# Designing a minibinder against a Clostridium beijerinckii tetratricopeptide repeat protein

The starting design is a 63-residue, three-helix minibinder that lies against the helices of a tetratricopeptide repeat protein from Clostridium beijerinckii. Nothing here is measured in a laboratory: every structure and every outcome is a computed prediction.

Target sequence: MNIETELIKKEIRENIRILINDKKLREAMNLIEEYAKIDSEDIEVYSMKSIVLILQDNMDEAEKIINKGLSIDAENFDLNYNLAYLYEKMGKLSYALKCYKKALENCNDEESKANIKNYIETISAEYSFADMKDRKKNSFFCETRNG

Starting design: MSERQKLIEKILARIMKKKGLSREWYSYVLEAIREAFEERKKSGGKSIRNFAAQARAEEEEDQ

Predicted complex (target, then binder):
């Protein structure tokens, strides 16, 4: 009996996930690279690579990989979420908000929706607070002497 | 020998040259993908969340 390729792929992805959980990131990437040779457009490849790259603090390459995957499936939940997370870690809060909102549109899981809404709220508050601090700083230098 | 089972023997010889496997189930699917990666690393492998959620959860643990 032939083993269906999709079942085999699923088991290999589980191997990759375990390696990532164990922080064996070099091994994980090597296995991802070999896995990718099955199908160069497998969207899971881009999701897995991006997480490894983010965990390695290689933000520029992670962004490239995510955008490459989004060129295949722009609505993909995992990739939009990964991009939002990446921008958040980079401090690019307005970009992160846009990506979280896009991920929310494509989310099918109620727990994930609730979490993403909370992230959006938190980041929006941080973004507004940072903007308010900048205004106060400028106002402070203009000063109290007017009064 | 590992390096993740020699990249799961070059991903089951590229899934038996794109025919989905066969060849007498290539060493019984390379030993049932090395015994379900050592029984999902001793049952520590719970439901697999999406990778992004894992990354965020680990960030929160580092707080």
């Amino acid at each position: 009996m032939n083993i269906e390729t999709e079942l085999i792929k699923k088991e290999i992805r589980e191997n990759i996930r375990i390696l990532i959980n164990d922080k064996k990131l070099r091994e994980a990437m090597n296995l991802i690279e070999e896995y990718a040779k099955i199908d160069s457009e497998d969207i899971e490849v881009y999701s897995m690579k991006s997480i490894v790259l983010i965990l390695q603090d290689n933000m520029d390459e992670a962004e490239k990989i995510i955008n490459k995957g989004l060129s295949i499936d722009a609505e993909n939940f995992d990739l939009n979420y990964n991009l939002a997370y990446l921008y958040e870690k980079m401090g690019k809060l307005s970009y992160a908000l846009k990506c979280y909102k896009k991920a929310l549109e494509n989310c099918n899981d109620e727990e994930s929706k609730a979490n993403i809404k909370n992230y959006i709220e938190t980041i929006s508050a941080e973004y507004s607070f940072a903007d308010m601090k900048d205004r106060k700083k400028n106002s402070f230098f203009c000063e109290t002497r007017n009064g | 020998m590992s390096e993740r089972q020699k990249l799961i023997e070059k991903i089951l010889a590229r899934i038996m040259k794109k025919k989905g496997l066969s060849r007498e189930w290539y060493s019984y699917v390379l030993e049932a993908i090395r015994e379900a990666f050592e029984e999902r690393k001793k049952s520590g492998g719970k439901s697999i969340r999406n990778f992004a959620a894992q990354a965020r959860a680990e960030e929160e643990e580092d707080q």

Binder helix 1 rests on target I8, I12, L31 and I38, while helix 2 contributes little beyond I33 against target E11. The following loop hydrogen-bonds to target R17 and D78. In helix 3, F51 sits among target R17, I20, M48 and I51, and R56 and E58 form salt bridges with target E88 and K23, respectively. Each step makes substitutions in the running best, initially this design.

Step 1. Upon K41E/I48P, the complex is predicted to form about as readily. Position 41, in helix 2, has no stable target contact with either charge. In the loop, P48 exchanges the packing of I48 on target R17 for a backbone hydrogen bond to it, while helix 1 loses some contact. The starting design remains the running best.

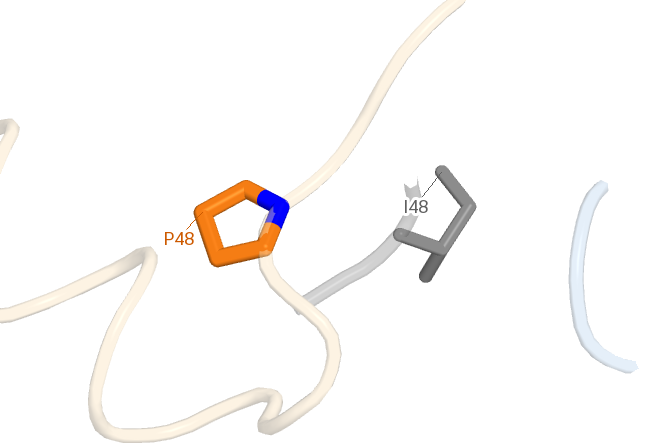
I48P, with the old binder laid onto the new pose and the old side chain gray, the new orange; target residues, blue in these close-ups, are too distant to appear. In every panel, a dashed line is a polar contact in that particular model; some don't hold up in repeat predictions, and the text doesn't count them.

Step 2. In the E3I/L12M variant, predicted binding is far weaker than in the running best. Both positions lie in helix 1, where E3 only grazes target E27 and L12 rests on target I8. Flexible methionine may fit less well than leucine, but the variant cannot be placed reliably, so the cause is uncertain. Neither substitution is kept.

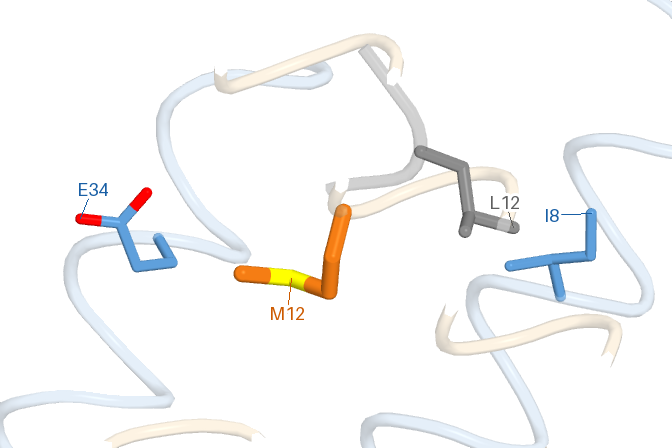
L12M, shown with target I8 and E34.

Step 3. The model indicates that E3S/R14L weakens the interface. Besides changing position 3 again, this removes a helix 1 arginine near the like charge of target K37. That might be expected to help, yet no dependable pose emerges and the earlier contacts do not explain the loss. The pair is dropped.

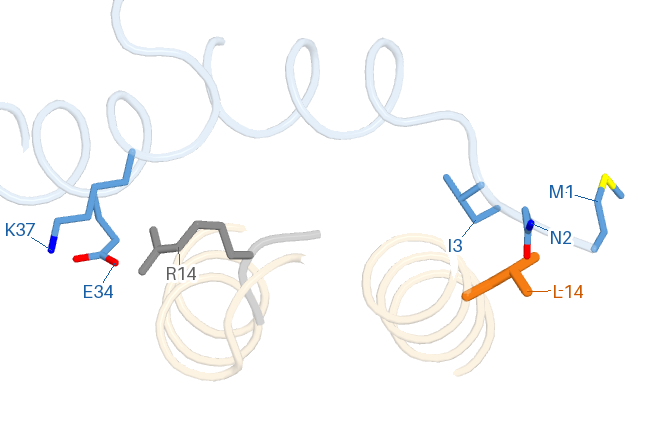
R14L laid onto the earlier design's pose, with target M1, N2, I3, E34 and K37.

Step 4. For K10E/E39Y, the computed verdict is a large gain. In helix 1, K10 brushes target E34, whereas E10 has no lasting contact. In helix 2, the previously unengaged position 39 now lays an aromatic ring on hydrophobic target I18. The pose also shifts: binder R4 pairs with target E11, and binder I8 moves from target I12 and N15 to target I8. The new packing and altered charges may both contribute, and this variant becomes the running best.

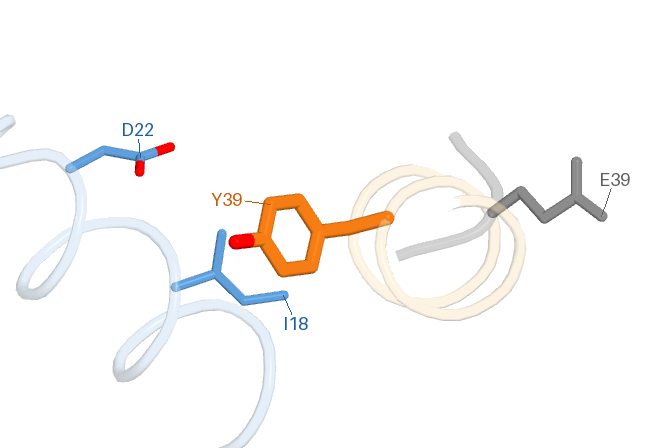
E39Y, shown with target I18 and D22.

Step 5. Per the model, V29F/E58G probably lowers affinity sharply. V29, in helix 2, sits against target I12, and E58, in helix 3, lightly touches target N21 and K23. The variant has no reliable placement. Phenylalanine could crowd the first site, or glycine could destabilize helix 3. Both are discarded.

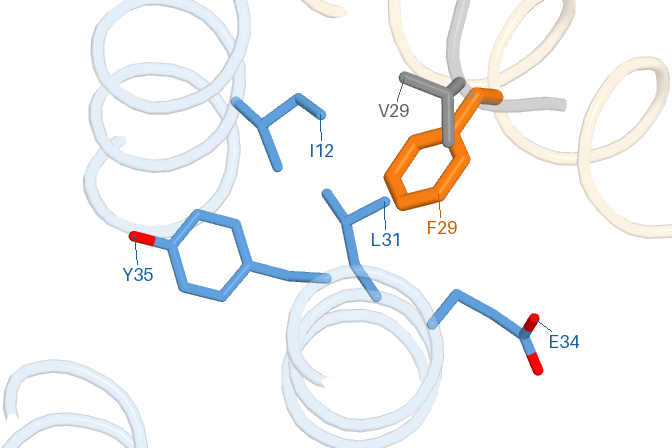
V29F, shown with target I12, L31, E34 and Y35.

Step 6. Set against the running best, the F51W variant is predicted to bind much more weakly. F51 occupies the largely hydrophobic site formed by target R17, I20, M48 and I51, and with tryptophan the model finds no convincing pose. The larger ring is apparently hard to accommodate in this sequence, and the running best is unchanged.

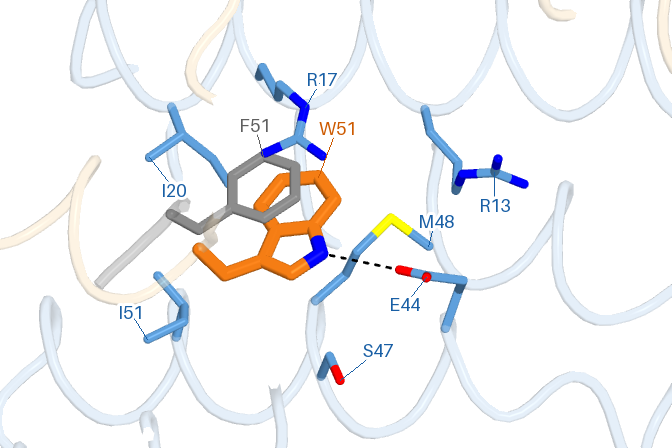
F51W, shown with target R13, R17, I20, E44, S47, M48 and I51.

Step 7. Upon F51W/Q54L, the complex is predicted to form more readily. W51 keeps the partners of phenylalanine, extends to target R13, I16 and D78, and hydrogen-bonds to target E44, as its ring NH allows. One helical turn away, Q54 merely skims target N21, whereas L54 lies on target R17 and I20. Binder N50, A52 and A55 also gain contacts. Since Q54L is the only difference from step 6, leucine rescues the tryptophan variant, perhaps by steadying the surrounding packing. Both are carried forward.

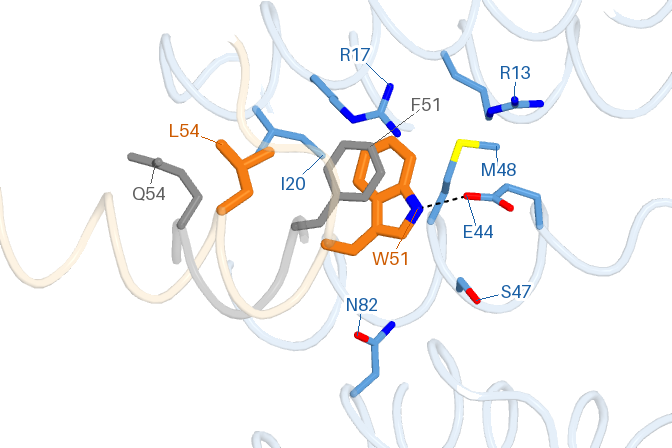
F51W/Q54L, shown with target R13, R17, I20, E44, S47, M48 and N82.

Step 8. In the K18E variant, predicted binding is about as strong as in the running best. Neither residue at this helix 1 position engages the target consistently, which probably explains why reversing the charge matters little. K18 stays.

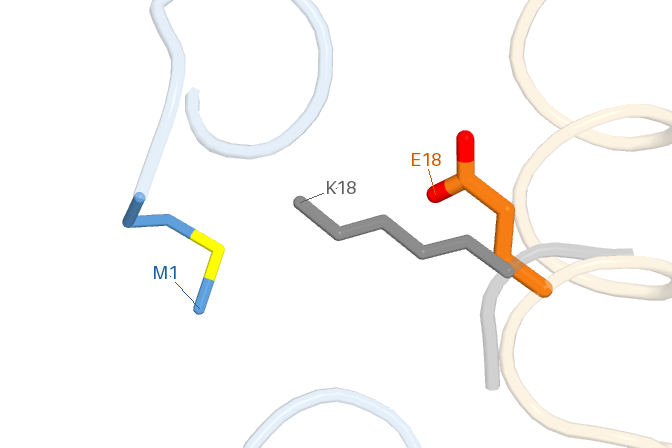
K18E, shown with target M1.

Step 9. The model indicates that Y39V/W51L/E59Q weakens the interface. V39 still reaches target I18, but the smaller L51 retains only target R17, M48 and I51 and cannot hydrogen-bond to target E44. In helix 3, Q59 loses the hydrogen bond to target Y85 and the salt bridge to target K89. Binder R49, N50 and A52 lose hydrogen bonds too. Underfilling the tryptophan site is a plausible cause, though not an isolated one. None is retained.

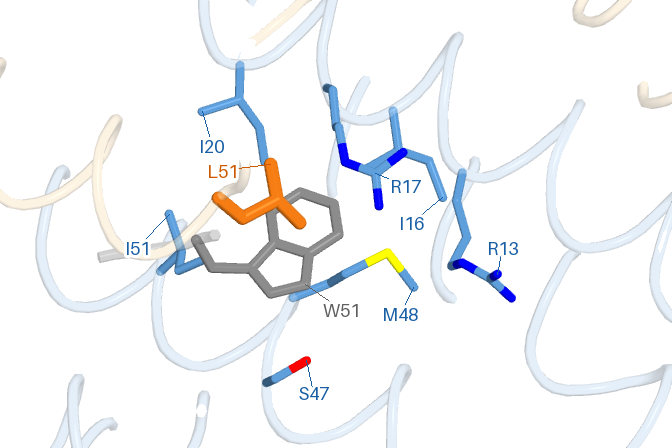
W51L, shown with target R13, I16, R17, I20, S47, M48 and I51.

Step 10. For E58V, the computed verdict is a gain. Glutamate here lies against target N21 and forms a salt bridge with target K23. Valine gives up the charge pair but packs against both residues and adds target I20 and L55. This lone substitution suggests that covering the hydrophobic patch is worth more than the salt bridge. V58 joins the running best.

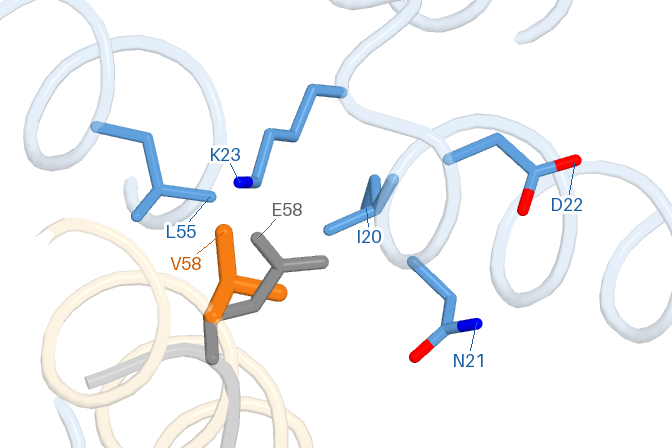
E58V, shown with target I20, N21, D22, K23 and L55.

Step 11. Per the model, A36G/S47I/R49K probably boosts affinity. In helix 2, A36 rests on target E14 and N15, whereas G36 makes a backbone hydrogen bond to the latter. In the loop, I47 trades the serine's hydrogen bond to target E14 for packing on target R17 and N21. R49 only skirts target R17, but K49 lies along it, bonds to it through the backbone and forms a salt bridge with target E14. The tighter loop may outweigh contacts lost by binder A32 and N50. All three are adopted, with their separate contributions unknown.

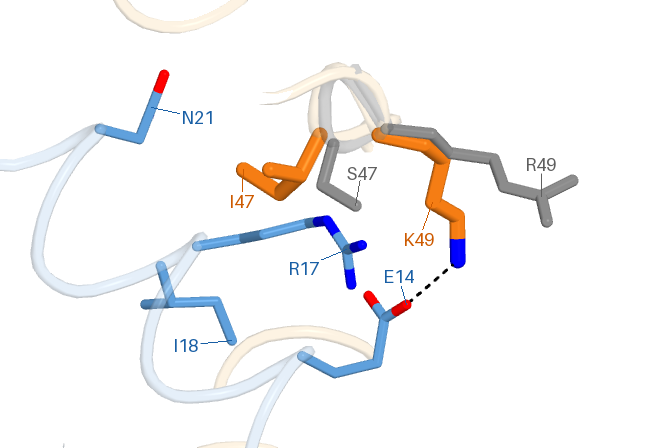
R49K and S47I, shown with target E14, R17, I18 and N21.

Step 12. Compared with the running best, the F37H/N50T/E61Y variant is predicted to bind about the same. H37, in helix 2, loses the phenylalanine's contact with target E11. In the loop, T50 adds target F77 to the existing contact with target Y81. Y61, in helix 3, loses a faint touch on target K23, where binder D62 gains packing. These changes may offset one another, and none is kept.

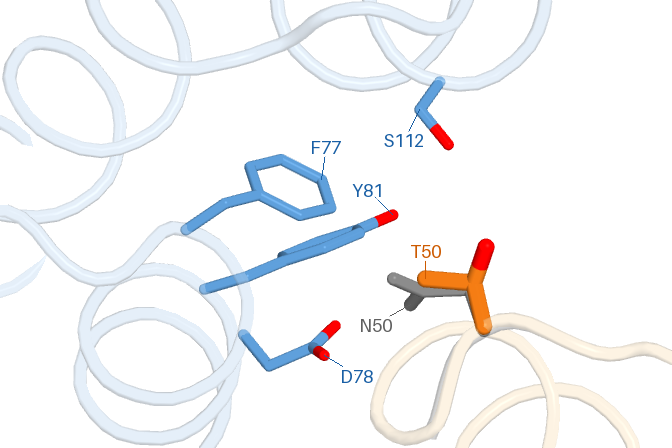
N50T, shown with target F77, D78, Y81 and S112.

Step 13. Upon I8V/R14E/R56Q, the complex is predicted to form about as readily. In helix 1, the shorter V8 keeps target E11 but loses target I8, and E14 turns a salt bridge with target E4 into a like-charge encounter. Q56 stays on target Y85 and Y119 but loses the bonds to target E88 and Y100. The lost salt bridges therefore seem dispensable here. The running best stands.

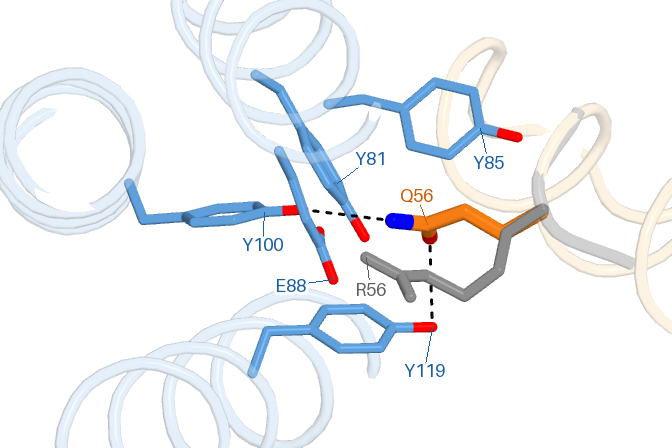
R56Q, shown with target Y81, Y85, E88, Y100 and Y119.

Step 14. In the R4I/E59D/D62R variant, predicted binding is about as strong as in the running best. Binder I4 forfeits the salt bridge with target E11. D59 leaves target L55 but preserves the bonds to target Y85 and K89, suggesting that a shorter acid suffices. At the end of helix 3, R62 replaces a salt bridge to target K23 with packing and bonds to the backbone of target L55, though it nears positive target K89. None is carried forward.

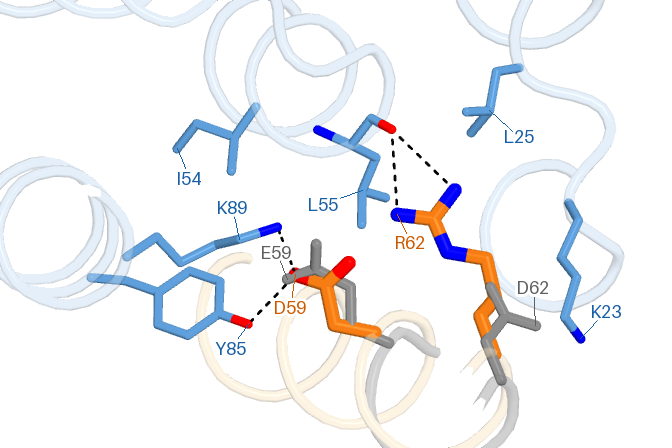
E59D and D62R, shown with target K23, L25, I54, L55, Y85 and K89.

Step 15. The model indicates that K19E leaves the interface about as strong. K19, in helix 1, hydrogen-bonds to the backbone of target I38, which glutamate only brushes. That bond appears to contribute little, and lysine remains.

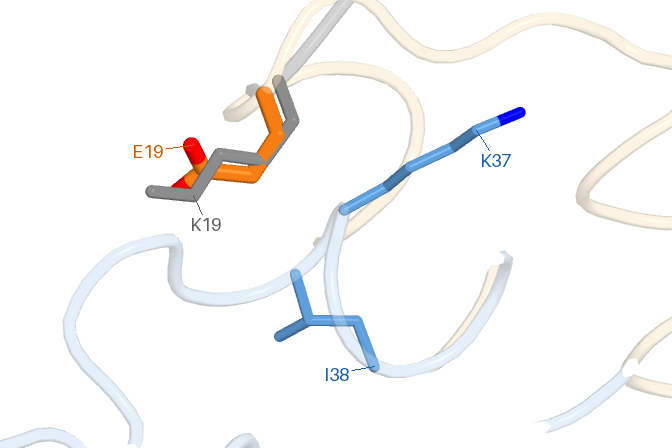
K19E, shown with target K37 and I38.

Step 16. For R14F/E35R/A52D, the computed verdict is a large loss. F14 gives up the salt bridge with target E4, although step 13 tolerates that, and R35, in helix 2, loses a marginal contact with target N15. A52 lies on target Y81 with a backbone bond to target N82; D52 instead packs on target F77 and Y81 and bonds to target Y81 and S112. Binder K49 loses its salt bridge and packing. A charge against these aromatic rings may be costly and disturb the loop, but it is not tested alone. The set is dropped.

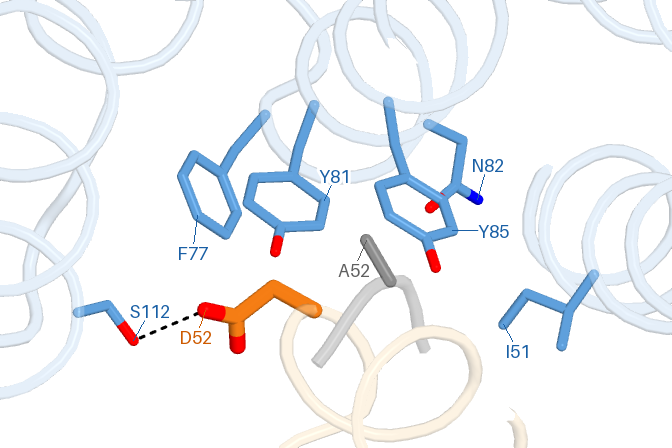
A52D, shown with target I51, F77, Y81, N82, Y85 and S112.

Step 17. Per the model, L12Y/I48L probably lowers affinity greatly. Y12 rests on target I8 as leucine does, and loop position 48 stays in marginal contact with target R17. The larger changes lie elsewhere: binder W25 loses target E34 and I38, and Y28 loses target L31, despite new contacts from binder V29 and N50. The bulky tyrosine may displace helix 2. Neither substitution is kept.

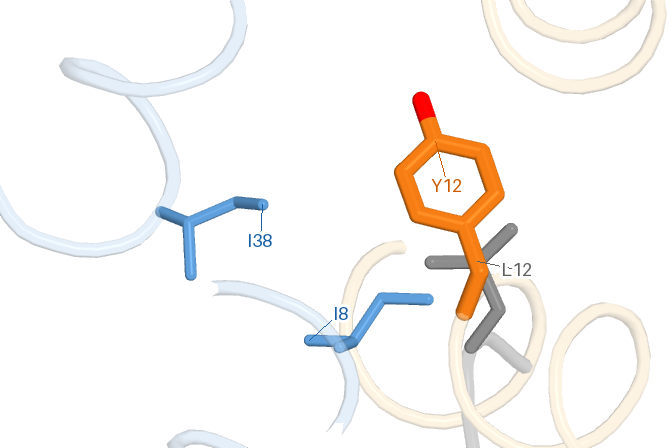
L12Y, shown with target I8 and I38.

Step 18. Against the running best, the I8V/Y39M variant is predicted to bind about equally. Binder V8 only grazes target L7, I8 and E11, while M39 still covers target I18, suggesting that this contact needs no aromatic ring. Binder I33 and K49 lose some packing. The running best is unchanged.

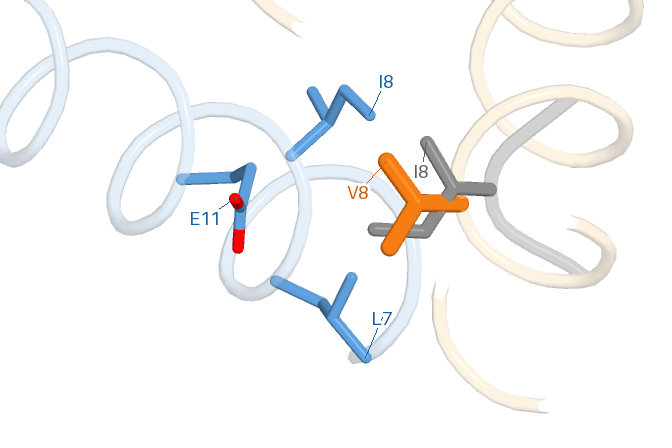
I8V, shown with target L7, I8 and E11.

The overall best is the design from step 11, predicted to bind far better than the start and with a confidently modelled interface. It carries K10E/A36G/E39Y/S47I/R49K/F51W/Q54L/E58V.

Final design: MSERQKLIEEILARIMKKKGLSREWYSYVLEAIREGFEYRKKSGGKIIKNWAALARAVEEEDQ

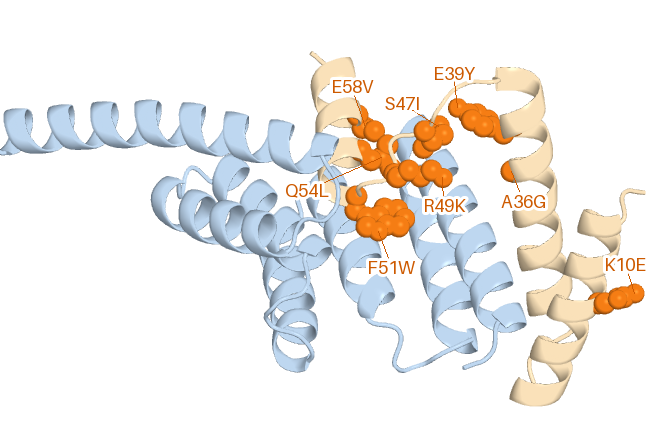
The whole final complex, with the target pale blue, the binder pale orange and side chains that differ from the start as orange spheres.

The predictions favor a binder whose helix 3 covers target I20, M48, I51 and L55 and the stalk of target R17. That means tryptophan at binder position 51, provided leucine accompanies it at 54, and valine at 58. They also favor a loop that grips target E14, R17 and N21 through I47 and K49, adopted together with G36. Tyrosine or methionine at binder 39 suits target I18, and an acid at 59 suits target Y85 and K89. Binder L12, W25, Y28 and V29 hold the other end of the interface, around target I8, I12, L31 and I38.

The predictions are largely indifferent to charge at binder 18, 19 and 41, and tolerate losing the salt bridges at 4, 14, 56 and 62. They disfavor W51 without L54. Less certainly, since each comes with other substitutions, they argue against replacing binder L12, enlarging V29, shrinking W51, or placing a hydrophobic residue at 14, an acid at 52 or glycine at 58.